User: How does this nanobody sit on its target, a GntR helix-turn-helix regulatory protein from Caldicellulosiruptor?

Target: MLKLVISQMSNQPIYEQIKNQIKKQIIEGSLKAGDGLPSIRVLAKELNVSVITTKRAYEELEKEGFIVTVPARRTFVAGIDREKISTLGLQEIENDLKAIVQKAKILGVDLKKLLETIERLYKGEEGQR

Starting nanobody: QVQLQESGGGLVQAGGSLRLSCAASGRGFSRLNSGWFRQAPGKEREFVATISGSDGSTYYTDSVKGRFTISRDNAKNTVYLQMNSLKPDDTAVYYCAAFPDDDDDDPDSYKKQYWGQGTQVTVSS

Structure prediction before any mutation:
């Protein structure tokens, strides 16, 4: 069952919110290979967003291999290789960490403090507000 | 209302070939798109190939591109998957599926899918 919650107040563009939520549901297994997805027009109507927005989200998901569009008229979940997803997930995490490390160096946060912060966040404690 | 029956699975040596068939019964199959999915032991189901009912366009997952060919005989209401250069990783239960094009006047059209019961393909080393 496809479930999307779009926030107009988010800094993340709407097409990216759509893309990331669909990707998450595929990775979590609530959307399985062969499951149908709404057309870009049906989805745009249901979410009250432009067709350009939903088209972009689907194009990026298809480029990344998460969905397939039968030429012109049907989109469905393609399935995933769990080992490939773990590898891709680690790459995305590493890219985010590079940005965080660069900011920490600019602000003068030393490595020991950064590691303590990461450990606290990973264990479920709330970080610095 | 559309019923699908796969056949043609079996045991084959690596490098060999098999042709799977999916016979459709019931009305309306000629207007449906068709496809093949597979599920290896211990893995989730994955897409393999599709063919459009309207214009015969095909699409393949990367791991089978160049080795597998999907085709369709509308007179026989049958879809085929020709599998060449088979690898042990192709071992799976193969499922035939059929599904309509999206219909903007029916927002639930994307939920309509028909599935066969599957046929086992085993590729030995």
């Amino acid at each position: 069952m496809l479930k999307l919650v779009i926030s107009q107040m988010s800094n993340q563009p709407i097409y990216e919110q759509i893309k990331n939520q669909i990707k998450k549901q595929i990775i979590e297994g609530s959307l399985k290979a062969g499951d149908g997805l709404p057309s870009i027009r049906v989805l745009a109507k249901e979410l009250n967003v432009s067709v350009i927005t939903t088209k972009r989200a689907y194009e990026e998901l298809e480029k990344e291999g998460f969905i397939v569009t039968v030429p012109a008229r049907r989109t469905f979940v393609a399935g995933i290789d769990r080992e490939k997803i773990s590898t891709l997930g680690l790459q995305e995490i590493e890219n985010d960490l590079k940005a965080i490390v660069q900011k920490a160096k600019i602000l003068g946060v030393d490595l020991k403090k950064l590691l303590e912060t990461i450990e606290r966040l990973y264990k479920g404690e709330e970080g610095q507000r | 209302q559309v019923q699908l029956q796969e056949s043609g699975g079996g045991l084959v040596q690596a490098g060999g070939s098999l042709r799977l068939s999916c016979a459709a019964s019931g009305r309306g199959f000629s207007r449906l798109n068709s496809g093949w999915f597979r599920q290896a032991p211990g893995k989730e189901r994955e897409f393999v190939a599709t063919i459009s009912g309207s214009d015969g366009s095909t699409y393949y997952t990367d791991s089978v591109k160049g080795r597998f060919t999907i085709s369709r005989d509308n007179a026989k209401n049958t879809v085929y998957l020709q599998m060449n250069s088979l690898k042990p990783d192709d071992t799976a239960v193969y499922y035939c599926a059929a599904f309509p094009d999206d219909d903007d006047d029916d927002p639930d059209s994307y939920k309509k899918q028909y599935w066969g019961q599957g046929t086992q393909v085993t590729v030995s080393s």

Advisor: Numbering each chain sequentially, the binder's CDR3 lies along the target's Gly34 to Ser39 loop and its strand residues Arg73 and Arg74. Binder framework and CDR2 residues cover the target's Val68, Val70 and Phe76. All structures and outcomes here are computed predictions, untested by experiment.

User: What does the first round, p.Asp102Trp in CDR3, do?

Advisor: It is predicted to be helpful, and becomes the parent, the design to beat. Asp102 lies against the target's Ser39, Arg73 and Arg74. The larger tryptophan also reaches Pro38 and Thr75 and hydrogen-bonds to the Leu37 backbone, so broader coverage may explain the gain.

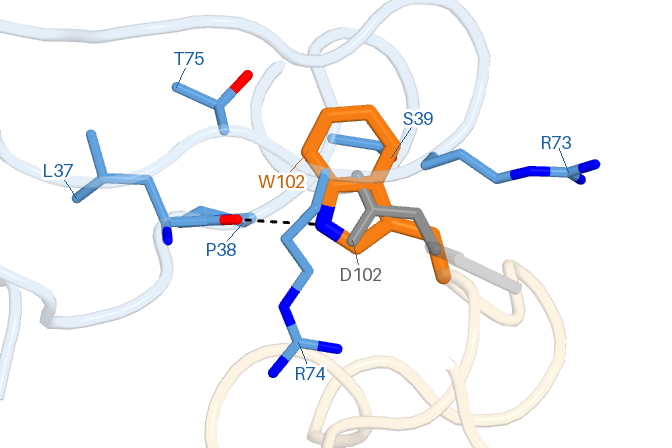
Position 102 in p.Asp102Trp, old side chain gray and new orange, with target residues including Leu37, Arg73 and Arg74 in blue. Throughout, dashed lines are the polar contacts of just the one model drawn; the text counts only contacts that most of the models share.

User: And p.Asp55Tyr in CDR2 with p.Tyr110Ala in CDR3?

Advisor: The pair is predicted to be very harmful, leaving no reliable binding pose. In the parent, Asp55 forms a salt bridge with the target's Arg73, while Tyr110 rests on Gly36, Leu37 and Pro38. A charge and a ring disappear together, so either could be responsible.

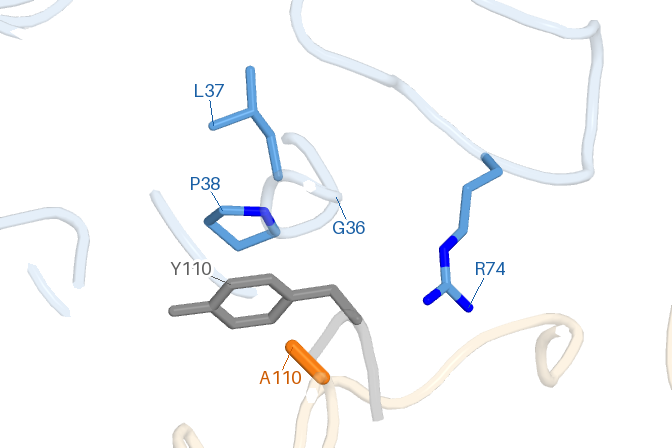
The p.Tyr110Ala substitution, overlaid on the parent's pose, near target Gly36, Leu37, Pro38 and Arg74.

User: What about p.Ser54Tyr with p.Tyr110Ile?

Advisor: Great harm is predicted again, with no dependable placement. The binder's Ser54 normally hydrogen-bonds to target Arg73. Tyrosine may be too bulky there, or branched isoleucine may poorly replace the flat ring at 110.

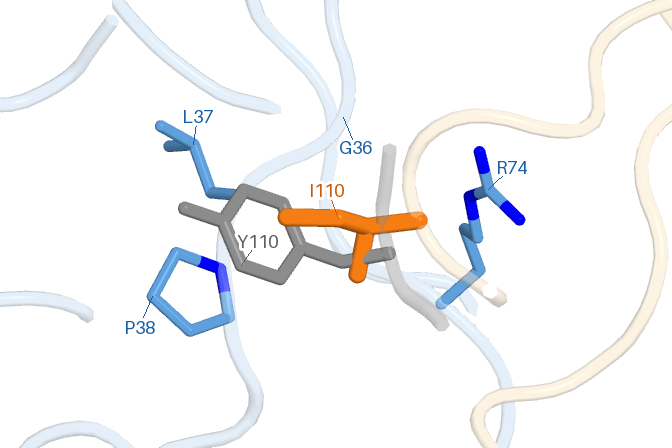
The p.Tyr110Ile substitution beside target Gly36, Leu37, Pro38 and Arg74.

User: How does p.Trp102Tyr fare?

Advisor: This swap is predicted to be harmful. Tyrosine keeps most of tryptophan's contacts and adds hydrogen bonds to the target backbone at Pro38 and Thr75. However, the binder's Ser52 and Asp55 lose their bonds to target Arg73, which may outweigh the local gains.

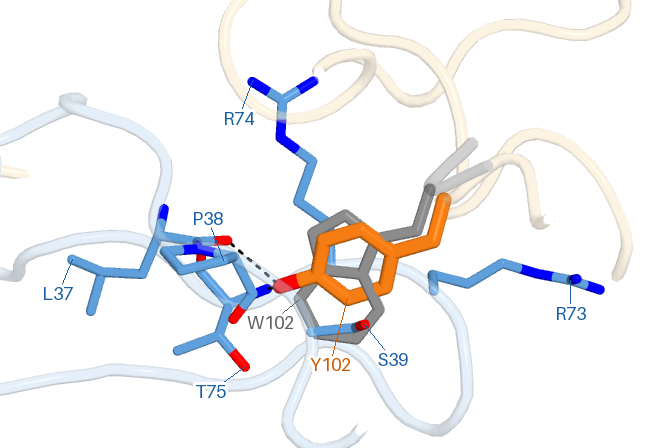
The p.Trp102Tyr substitution among target Leu37, Pro38, Arg73 and Thr75.

User: And p.Trp102Asp with p.Lys111Leu, both in CDR3?

Advisor: Together they are predicted to be helpful, giving a new parent. Asp102 gives up tryptophan's broad coverage but forms a salt bridge with target Arg74. Lys111 rests on the target's Met1, which leucine only grazes. This design differs from the start only by Leu111, so the predictions favor leucine over lysine alongside Asp102, though its faint contact does not explain why.

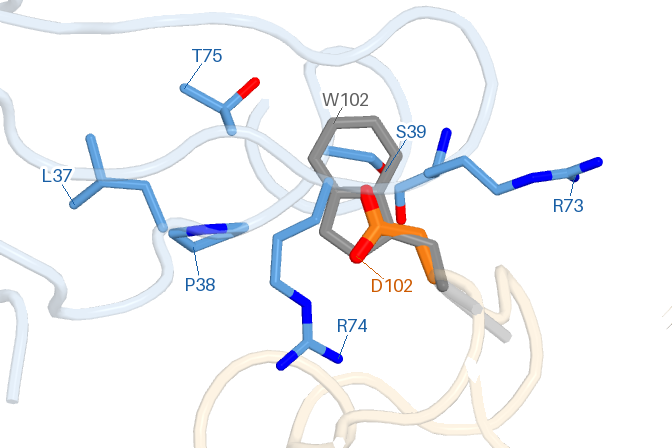
The p.Trp102Asp substitution near target Ser39, Arg73 and Arg74.

User: What happens with p.Phe99Ile and p.Tyr110Leu?

Advisor: They are predicted to be severely harmful, and the docking becomes uncertain. In the parent's CDR3, Phe99 lies against target Arg74 and Phe76, and Tyr110 covers the Gly36 to Pro38 stretch. Both replacements are hydrophobic, so ring shape may matter at one or both sites.

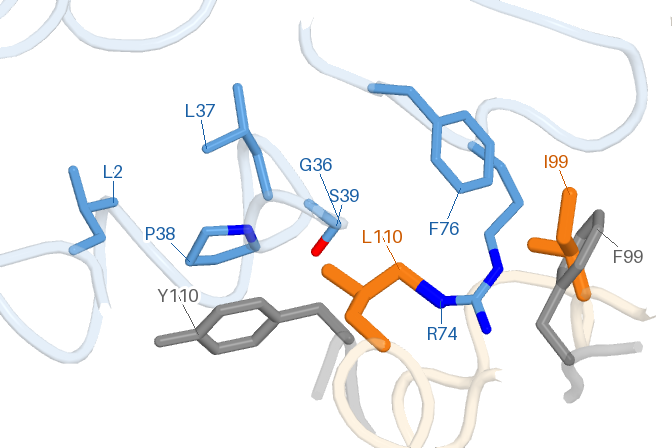
The p.Phe99Ile and p.Tyr110Leu substitutions with target Gly36, Pro38, Arg74 and Phe76.

User: And p.Lys112Glu with p.Gln113Trp?

Advisor: This CDR3 pair is also predicted to be very harmful, with no trustworthy pose. Lys112 bonds to target Arg74 through its backbone, which glutamate could in principle do too. Gln113 hydrogen-bonds to Arg74 and the backbone of Gly34 and Gly36, a network tryptophan would struggle to reproduce. Neither substitution is isolated, however.

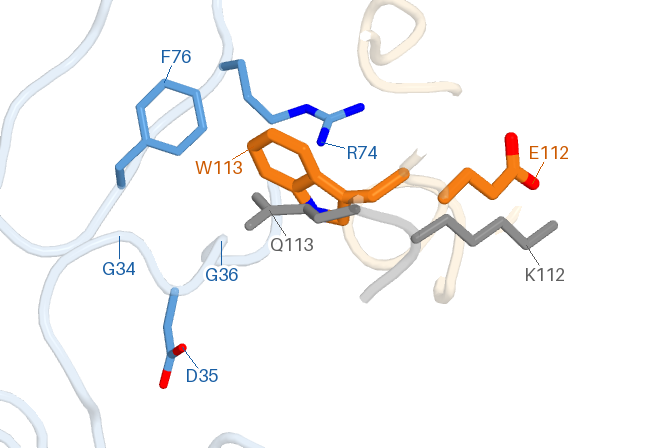
The p.Lys112Glu and p.Gln113Trp substitutions near target Gly34, Gly36, Arg74 and Phe76.

User: What does p.Asp55Gly do alone?

Advisor: It is predicted to be strongly harmful. The salt bridge to target Arg73 vanishes, and glycine makes no lasting contact. The binder's Ser52 also loses Arg73 and its Phe47 loses Val70, suggesting that Asp55 helps position this side of the nanobody.

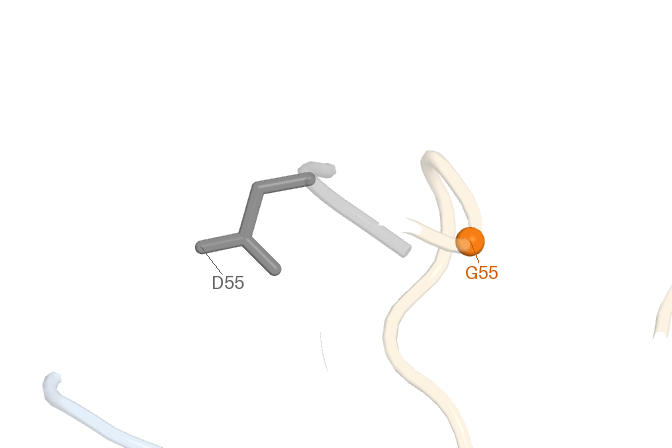
The p.Asp55Gly site, parent overlaid on the new pose, with no target residue close enough to draw.

User: How about p.Phe99Leu with p.Leu111Tyr?

Advisor: The combination is predicted to be very harmful, and yields no credible pose. It removes the ring lying against target Arg74 and Phe76 and enlarges a side chain that just brushes Met1. This fits a preference for an aromatic at 99, though Tyr111 could be responsible.

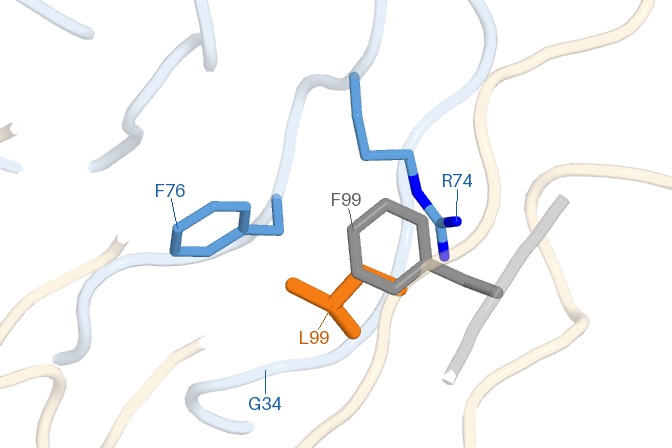
The p.Phe99Leu substitution beside target Gly34, Arg74 and Phe76.

User: And p.Tyr59Met in CDR2 with p.Asp104Ser in CDR3?

Advisor: A very harmful effect is predicted. Tyr59 sits on the target's Val70 and Pro71, whereas methionine touches Val68 instead. Asp104 lies against target Arg41, but serine finds no steady partner. Either loss could contribute.

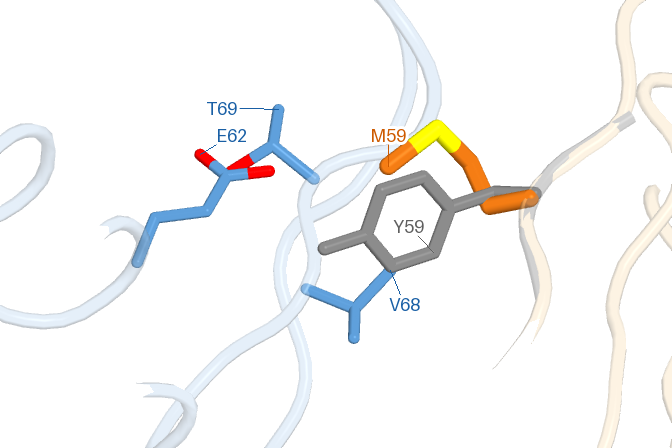
The p.Tyr59Met substitution, parent overlaid on the new pose, near target Glu62, Val68 and Thr69.

User: What about p.Ser57Asn with p.Tyr110Gln?

Advisor: These are predicted to be highly harmful, leaving the placement unresolved. The parent's Ser57, in CDR2, hydrogen-bonds to target Arg73. Asparagine may not fit that spot, and glutamine lacks Tyr110's broad face for covering the target loop. Their effects cannot be separated.

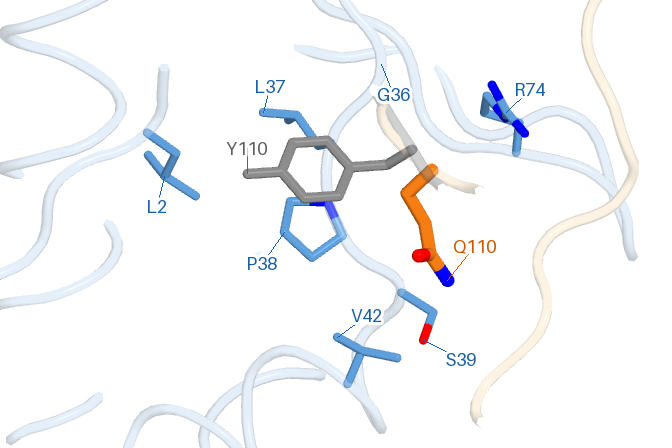
The p.Tyr110Gln substitution near target Leu2, Gly36, Pro38 and Arg74.

User: And p.Tyr59Ser by itself?

Advisor: That is predicted to be harmful. Serine loses the ring's contacts with target Val70 and Pro71 and scarcely reaches Val68. As with methionine, the binder's Phe47 also leaves Val70, so Tyr59 probably helps seat both rings on this nonpolar patch.

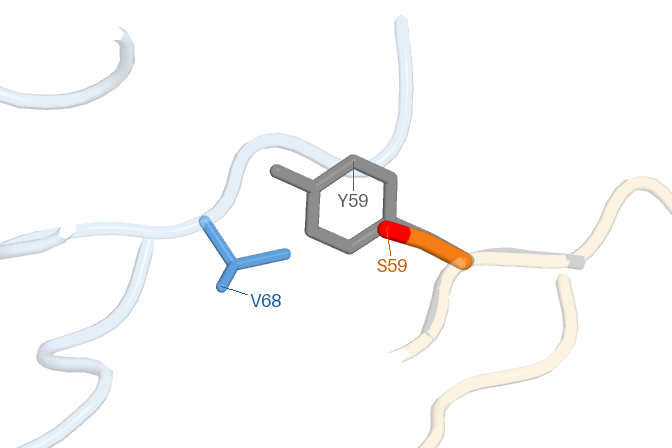
The p.Tyr59Ser substitution, parent overlaid on the new pose, beside target Val68.

User: What does p.Asp55Glu do?

Advisor: It is predicted to be very harmful. Glutamate keeps the charge yet loses the salt bridge to target Arg73 and holds no other contact. As with glycine, the binder's Ser52 also lets go of Arg73. Aspartate's particular length and geometry seem to matter.

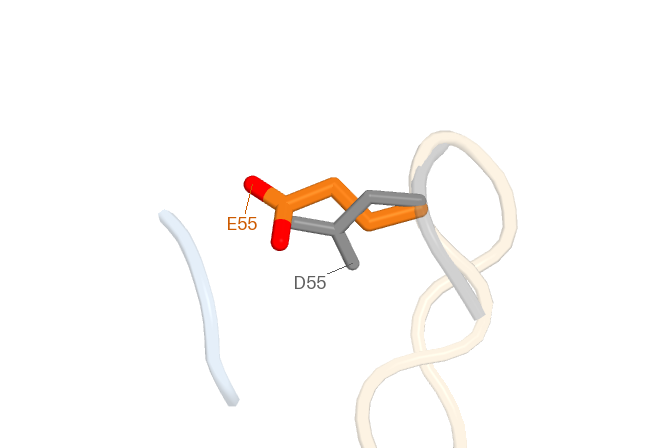
The p.Asp55Glu site, parent overlaid on the new pose, with no target residue close enough to draw.

User: And p.Ser52Asp in CDR2 with p.Phe99Tyr?

Advisor: This pair is predicted to be helpful and is carried forward. Position 52 trades a hydrogen bond to target Arg73 for a salt bridge, while Tyr99 keeps the ring's contacts with Arg74 and Phe76. The binder's Asp101 and Asp102 lose bonds to Arg73. The new charge pairing is a plausible cause, but neither substitution is tested alone.

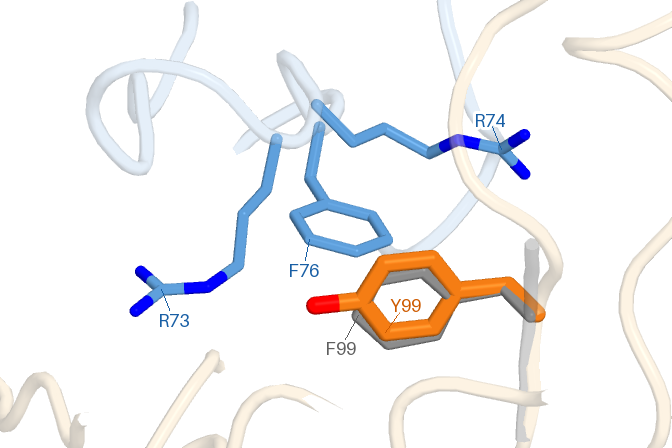
The p.Phe99Tyr substitution with target Arg73, Arg74 and Phe76.

User: What about p.Ser109Ala in CDR3?

Advisor: It is predicted to be harmless but brings no clear gain, so the parent stays. Both residues hydrogen-bond to target Arg74 through the backbone, which probably makes the hydroxyl dispensable.

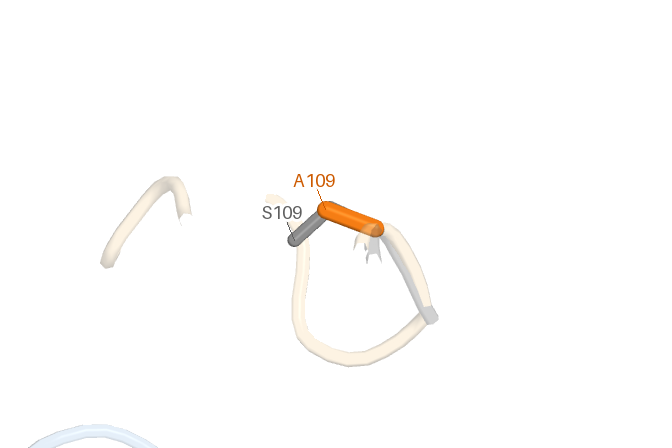
The p.Ser109Ala site, with no target residue close enough to draw.

User: Which design comes out best, and what does this target want?

Advisor: The best carries p.Ser52Asp, p.Phe99Tyr and p.Lys111Leu. It is predicted to be far better than the start, with moderate confidence in the modelled interface.

Final nanobody: QVQLQESGGGLVQAGGSLRLSCAASGRGFSRLNSGWFRQAPGKEREFVATIDGSDGSTYYTDSVKGRFTISRDNAKNTVYLQMNSLKPDDTAVYYCAAYPDDDDDDPDSYLKQYWGQGTQVTVSS

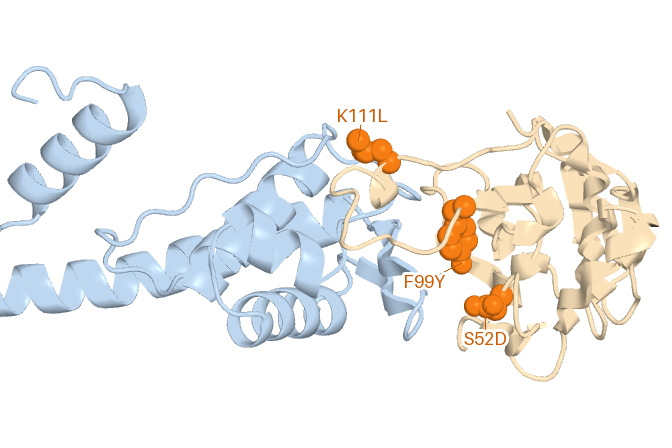
The final complex, target pale blue and binder pale orange, with side chains that differ from the start as orange spheres.

The predictions favor short acidic side chains facing the target's arginines: binder Asp52 at Arg73 and Asp102 at Arg74, although tryptophan also serves at 102. They favor keeping Asp55 too, even though it is not among the final contacts. The binder's Gln113 and CDR3 backbone supply further hydrogen bonds to Arg74, and Leu111 is preferred to lysine.

They also favor aromatic rings at binder position 59 over target Val70 and Pro71, at 99 against Arg74 and Phe76, and at 110 along Gly36 to Pro38. The case for 99 and 110 is less direct, since those rings are only ever removed alongside another substitution. The changes to avoid are stripping away these rings, putting tyrosine at 102, and removing or lengthening the acid at 55.